Side-chain changes in a nanobody modelled against a UPF0102 protein

An arginine at the end of a helix marked the binding site on UPF0102 protein A2620_03325, from an unclassified member of the Acidobacteriota. Nearby lay strands and loops bearing valine, tryptophan and proline side chains. All structures and effects described here came from computation, and none was measured in the laboratory.

Target sequence: MAPEAAGEAEARRETGVRGETYAYWYLRRQGYTIVRRNYRTPHRRGEIDLIGWDGPVLAFVEVKTRTTATGGPPERAVDAAKQQELVGMARDYLARRQLADVPTRFDVLALEAKAGAAPRVRLHKGAFGGG

Starting nanobody: QVQLAESGGGLVQAGGSLRLSCAASGRTDDIYLMGWFRQAPGKERDFVAGILLPNGATYYADSVKGRFTITRDNYKNTLYLQMDSLKPEDTAVYYCKGSVLDPSVLEDYVVWGQGTLVTVSS

Folding the sequences together gives this model.
Amino acid sequence: MAPEAAGEAEARRETGVRGETYAYWYLRRQGYTIVRRNYRTPHRRGEIDLIGWDGPVLAFVEVKTRTTATGGPPERAVDAAKQQELVGMARDYLARRQLADVPTRFDVLALEAKAGAAPRVRLHKGAFGGG
Amino acid sequence: QVQLAESGGGLVQAGGSLRLSCAASGRTDDIYLMGWFRQAPGKERDFVAGILLPNGATYYADSVKGRFTITRDNYKNTLYLQMDSLKPEDTAVYYCKGSVLDPSVLEDYVVWGQGTLVTVSS
């Protein structure tokens, strides 16, 4: 494995971790009750970054981070394969918690990271539907 | 740890009323969601009603809307289910459920009570 590729992978992990931590506090300031982060299950690929209650709605949140150097703003787009992963993971969470008949929603929280400054935040409630 | 104890079950005639109680003890400040489930013989546990504790939002299964009311006494850490206009189809063991947040790892877990039997005769 080339050293440059390893360094880039580590930098992406570190940026993602900082973004998720910031997203956690941001959503709490918006009134969410966050009840899980980094939800995984042994039987499915993928991960839900944050799960929390926005009032009466249980939200499954995808956190997208980028630096200003990485390009345009596709902040609310989540591709179809990723959507299917998140829907499957959310169904698993609901089953394991026996949370039938509660309203659910999939949110995208887009963060633009800036050196030495608070990230720019865009929260897209209901960015895609669960089917 | 959190422990839940239900009470108030019994035999009641169709059209009657009953109030269930669920007393929570232990680290009750960590509970963020409480609810009622029921299990009829040979069936799985079905959701009945829930209440989200930070803001008081309530949720009801369609089959009980307008007939059942969930409330909570925060001072006594007690959850109530007022059941009015009872039907034979409401016959089940009723379970109290608590969803508890472990703040050290931001993971939740569930606890269940022992159940209380409600029998509605025709």

Residues were numbered sequentially along each chain, without an antibody numbering scheme. Each variant was made from, and compared with, the working design, the best one at that point.

The first variant had phenylalanine in place of Lys97, a CDR3 residue that hydrogen-bonded to the backbone of target Arg97. Predicted affinity was lower, and the complex could not be modelled reliably. A phenyl ring cannot donate that bond, which may explain the loss.

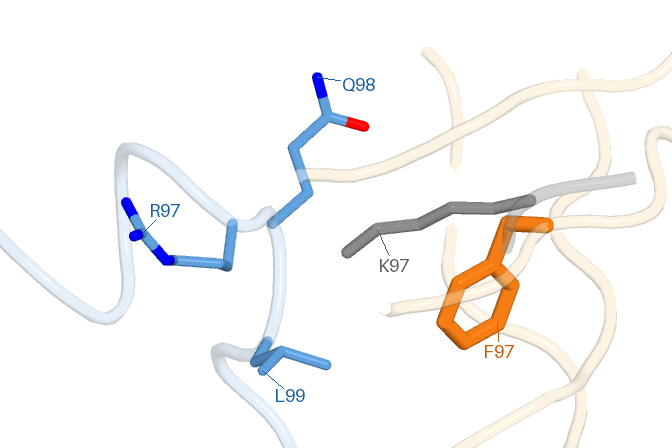
Phenylalanine (orange) in place of binder Lys97 (gray), with target Arg97, Gln98 and Leu99 (blue). These views use one predicted model apiece and draw its polar contacts as dashes; the description keeps to bonds found in a majority of the models.

Glutamate was next put in place of Asp108 in CDR3. The aspartate lay against target Arg97, formed a salt bridge and a backbone hydrogen bond with it, and hydrogen-bonded to target Tyr93. This lowered predicted affinity and left the binding position uncertain. Since the charge was preserved, the extra methylene probably misplaced the carboxylate.

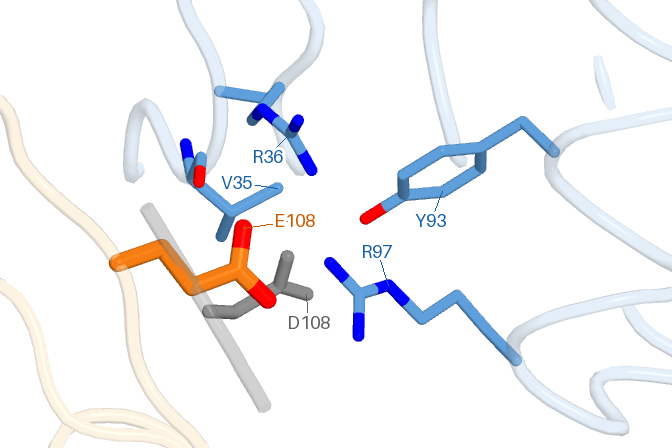
Glutamate in place of binder Asp108, with target Val35, Arg36, Tyr93 and Arg97.

Another variant combined glutamate in place of Asp108 with glutamate in place of Leu101, a CDR3 residue resting on target Val35. Predicted affinity fell, and no dependable arrangement emerged. A charge would suit valine poorly, but the change at 108 could have sufficed.

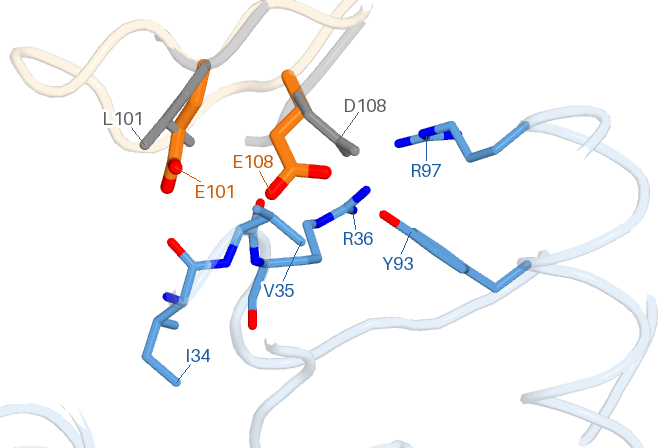
Glutamates in place of binder Leu101 and Asp108, overlaid on the earlier pose near target Val35, Tyr93 and Arg97.

In CDR2, tyrosine in place of Leu52 was paired with valine in place of Ala57. The original residues touched target Trp53 and Pro56, respectively. The pair had lower predicted affinity and no trustworthy model. Either larger side chain might have crowded this surface.

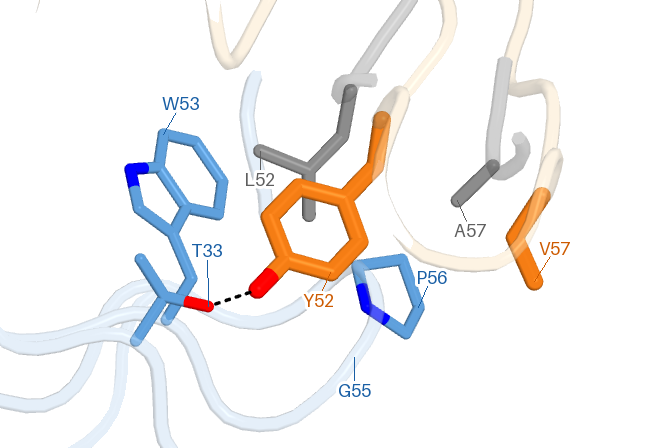
Tyrosine and valine in place of binder Leu52 and Ala57, with target Trp53, Gly55 and Pro56.

Leucine in place of Ala57, beside target Pro56, was then combined with valine in place of Asp108, the partner of target Tyr93 and Arg97. The calculation gave lower affinity and an unresolved placement. Valine cannot form a salt bridge, although added bulk at 57 may also have mattered.

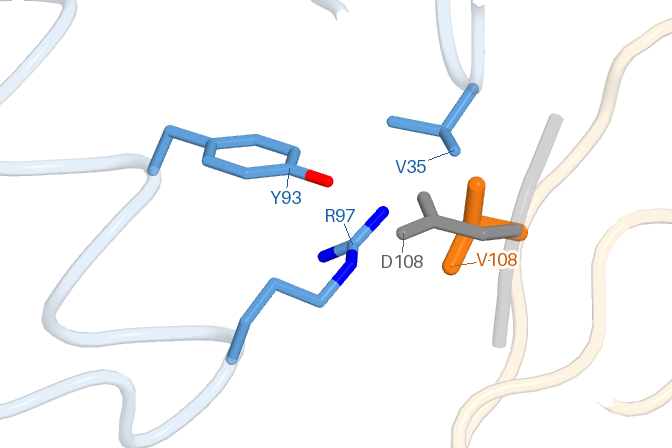
Valine in place of binder Asp108, overlaid on the earlier pose near target Val35, Tyr93 and Arg97.

Phenylalanine in place of Tyr32, a CDR1 residue contacting target Val35, was tested together with glutamate in place of Asp108. Predicted affinity dropped, and the docking was uncertain. The glutamate had done the same alone, so this said little about the phenylalanine.

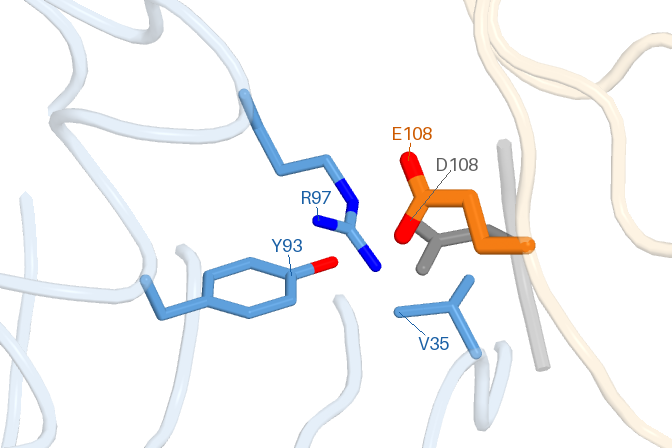
Glutamate in place of binder Asp108, overlaid on the earlier pose beside target Val35, Tyr93 and Arg97.

Aspartate in place of Tyr32 altered that contact with target Val35 on its own. The result was lower predicted affinity, with no reliable model. A short, charged side chain presumably could not cover the nonpolar surface as the ring had.

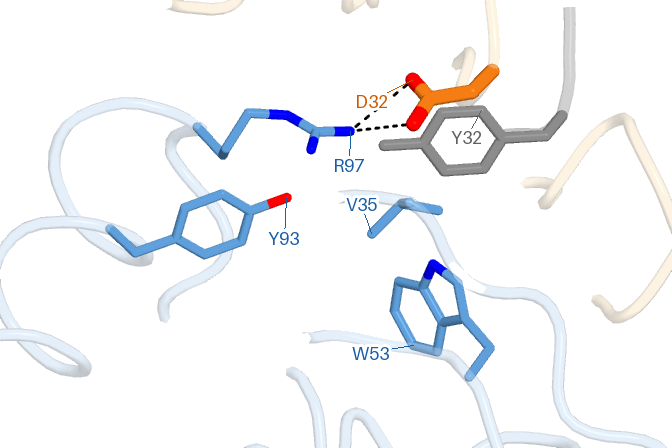
Aspartate in place of binder Tyr32, with target Val35, Trp53, Tyr93 and Arg97.

The next variant carried histidine in place of Leu33 in CDR1 and isoleucine in place of Leu106 in CDR3. Leu33 had only grazed target Trp53 and Leu99, while Leu106 lay against target Tyr24 and Arg37. Predicted affinity was much higher, and this became the working design. His33 settled against target Leu99, and Ile106 kept the leucine's contacts while adding target Arg36. Binder Asn55 gained a hydrogen bond to the backbone of target Gly55, though binder Tyr59 left target Trp53. Closer packing at either position could have been responsible, as neither change was made alone.

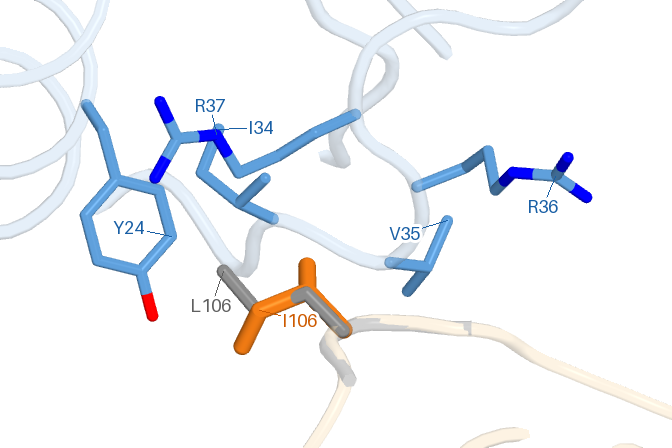
Isoleucine in place of binder Leu106, with target Tyr24, Ile34, Val35, Arg36 and Arg37.

Glutamine was then put in place of Val110, a CDR3 residue that leaned on target Arg97. Predicted affinity was much lower. Gln110 still touched the arginine, and binder Tyr59 regained target Trp53, but binder His33 parted from target Leu99. Binder Asn55 and Tyr59 also lost their hydrogen bonds to the backbone of target Gly55 and Pro56. The longer, polar side chain may have shifted the whole nanobody.

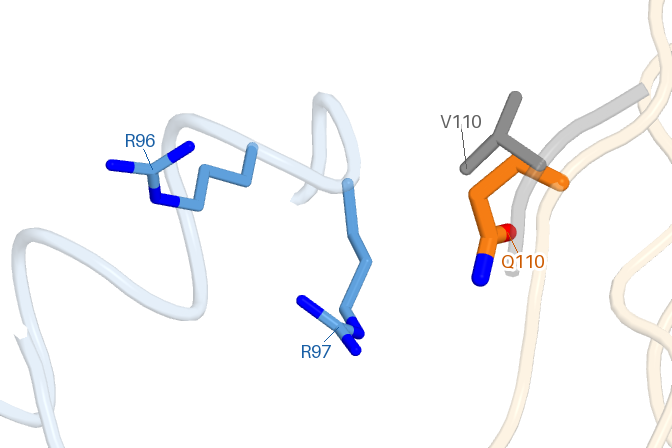
Glutamine in place of binder Val110, with target Arg96 and Arg97.

Lysine in place of Tyr59 in CDR2 was combined with tyrosine in place of Lys97. Tyr59 had hydrogen-bonded to the backbone of target Pro56 and covered target Val102 and Pro103, while Lys97 had bonded to the backbone of target Arg97 and touched target Gln98. A large fall in predicted affinity followed, with no credible complex. Both changes plausibly removed useful interactions, and their shares could not be separated.

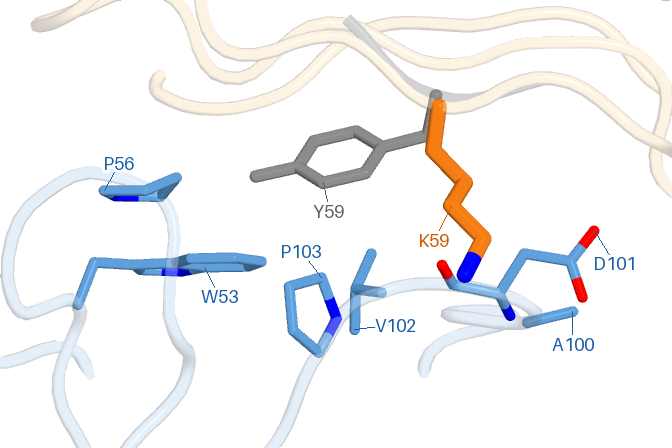
Lysine in place of binder Tyr59, overlaid on the earlier pose near target Trp53, Pro56, Val102 and Pro103.

A further variant had arginine in place of the binder's Pro103, a CDR3 residue with no lasting target contact. Predicted affinity rose, and the change was carried forward. The arginine made no lasting contact either, but binder Asp108 gained a main-chain hydrogen bond with target Val35. Removing the proline may have let the loop settle differently, an indirect effect that the contacts could not establish.

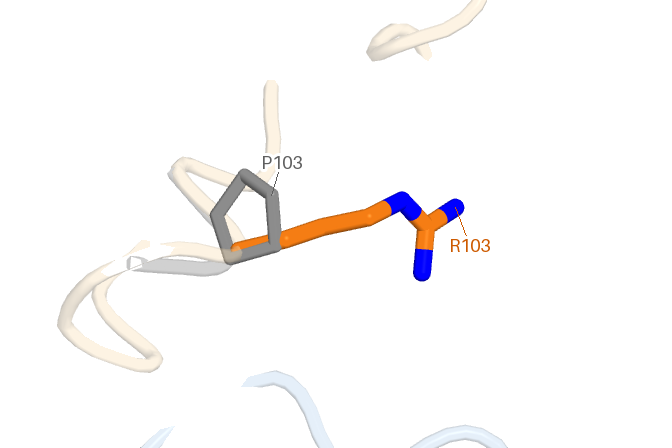
Arginine in place of binder Pro103, with no target residue close enough to be drawn.

Phenylalanine in place of Tyr32, which now touched target Val35 and Trp53, was next examined alone. Predicted affinity was essentially unchanged, and the working design kept its tyrosine. Phe32 preserved both contacts, although framework Phe47 lost touch with target Ala100. Taken with the aspartate variant, this suggested that the ring mattered more than the hydroxyl.

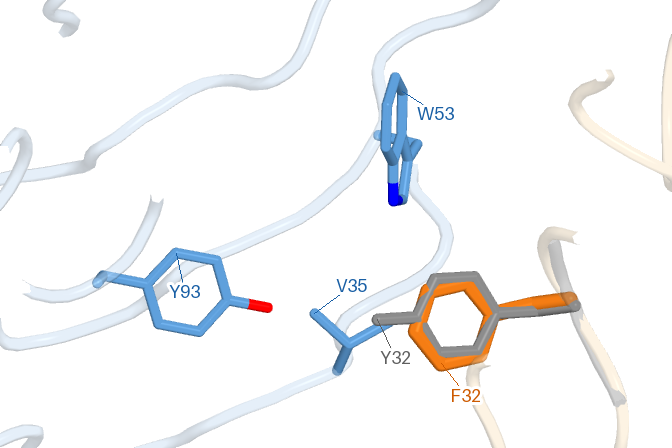
Phenylalanine in place of binder Tyr32, with target Val35, Trp53 and Tyr93.

Within CDR3, glycine in place of Ser99 accompanied valine in place of Leu101. The serine had brushed target Arg97 and Leu99, and the leucine had rested on target Val35. Together they lowered predicted affinity. Gly99 made no persistent contact, whereas Val101 still reached target Val35. A more flexible loop or thinner packing might have been the cause.

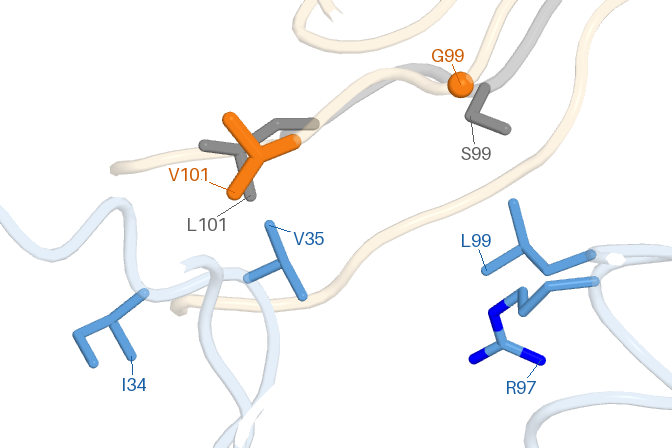
Glycine and valine in place of binder Ser99 and Leu101, with target Ile34, Val35, Arg97 and Leu99.

Glutamine in place of Val110, still adjacent to target Arg97, was revisited in the design carrying binder Arg103. Here predicted affinity fell sharply. The local contact survived, but binder Asn55 and Tyr59 again lost their hydrogen bonds, and binder Phe47 left target Ala100. The repetition supported the idea that a compact, nonpolar residue here helped position distant CDR2.

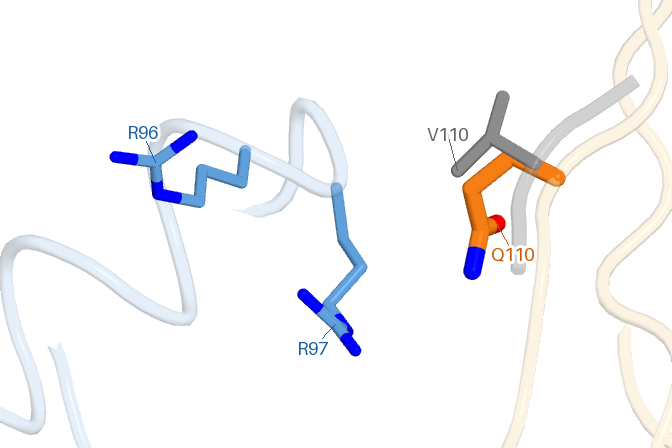
Glutamine in place of binder Val110, beside target Arg96 and Arg97.

Methionine was then put in place of His33, which lay against target Leu99. The variant had higher predicted affinity and became the working design. Met33 reached both Trp53 and Leu99 of the target. Binder Tyr59 gained packing against target Pro56, and binder Ile106 a main-chain hydrogen bond with target Arg37, while binder Phe47 lost target Ala100. A flexible, unbranched, nonpolar side chain probably spanned this hydrophobic patch better than histidine or the original leucine.

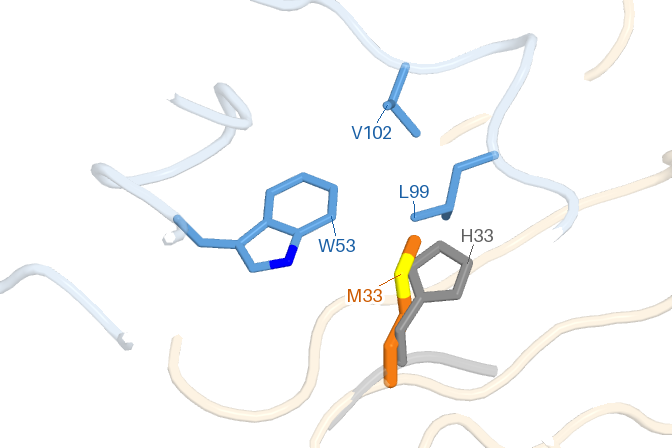
Methionine in place of binder His33, with target Trp53, Leu99 and Val102.

That variant was the best overall. It differed from the start by Met33, Arg103 and Ile106, and had much higher predicted affinity and a confidently modelled interface.

Final nanobody: QVQLAESGGGLVQAGGSLRLSCAASGRTDDIYMMGWFRQAPGKERDFVAGILLPNGATYYADSVKGRFTITRDNYKNTLYLQMDSLKPEDTAVYYCKGSVLDRSVIEDYVVWGQGTLVTVSS

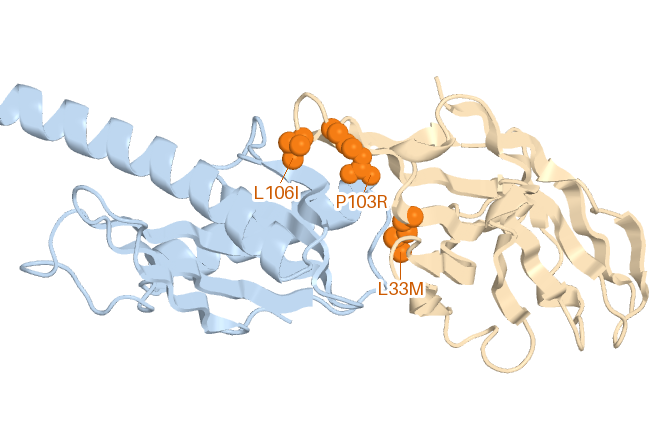
The final complex, with the target pale blue, the binder pale orange and side chains differing from the start as orange spheres.

Around target Arg97, the predictions favored a binder with aspartate at 108 for the salt bridge and the bond to target Tyr93, lysine at 97 for backbone hydrogen bonds, and a compact valine at 110. Over target Val35, Trp53 and Leu99, they favored an aromatic ring at binder position 32 and methionine at 33. Binder Leu101, Leu52, Ala57 and Tyr59 were best retained, and Ile106 fitted along the target strand from Ile34 to Arg37, although these positions were only ever changed in pairs. Arginine was preferred to proline at binder position 103 despite lying off the interface. The changes to avoid, according to the models, were a longer acid at 108, an aromatic residue at 97, aspartate at 32, glutamine at 110 and, less certainly, extra bulk at 52 or 57.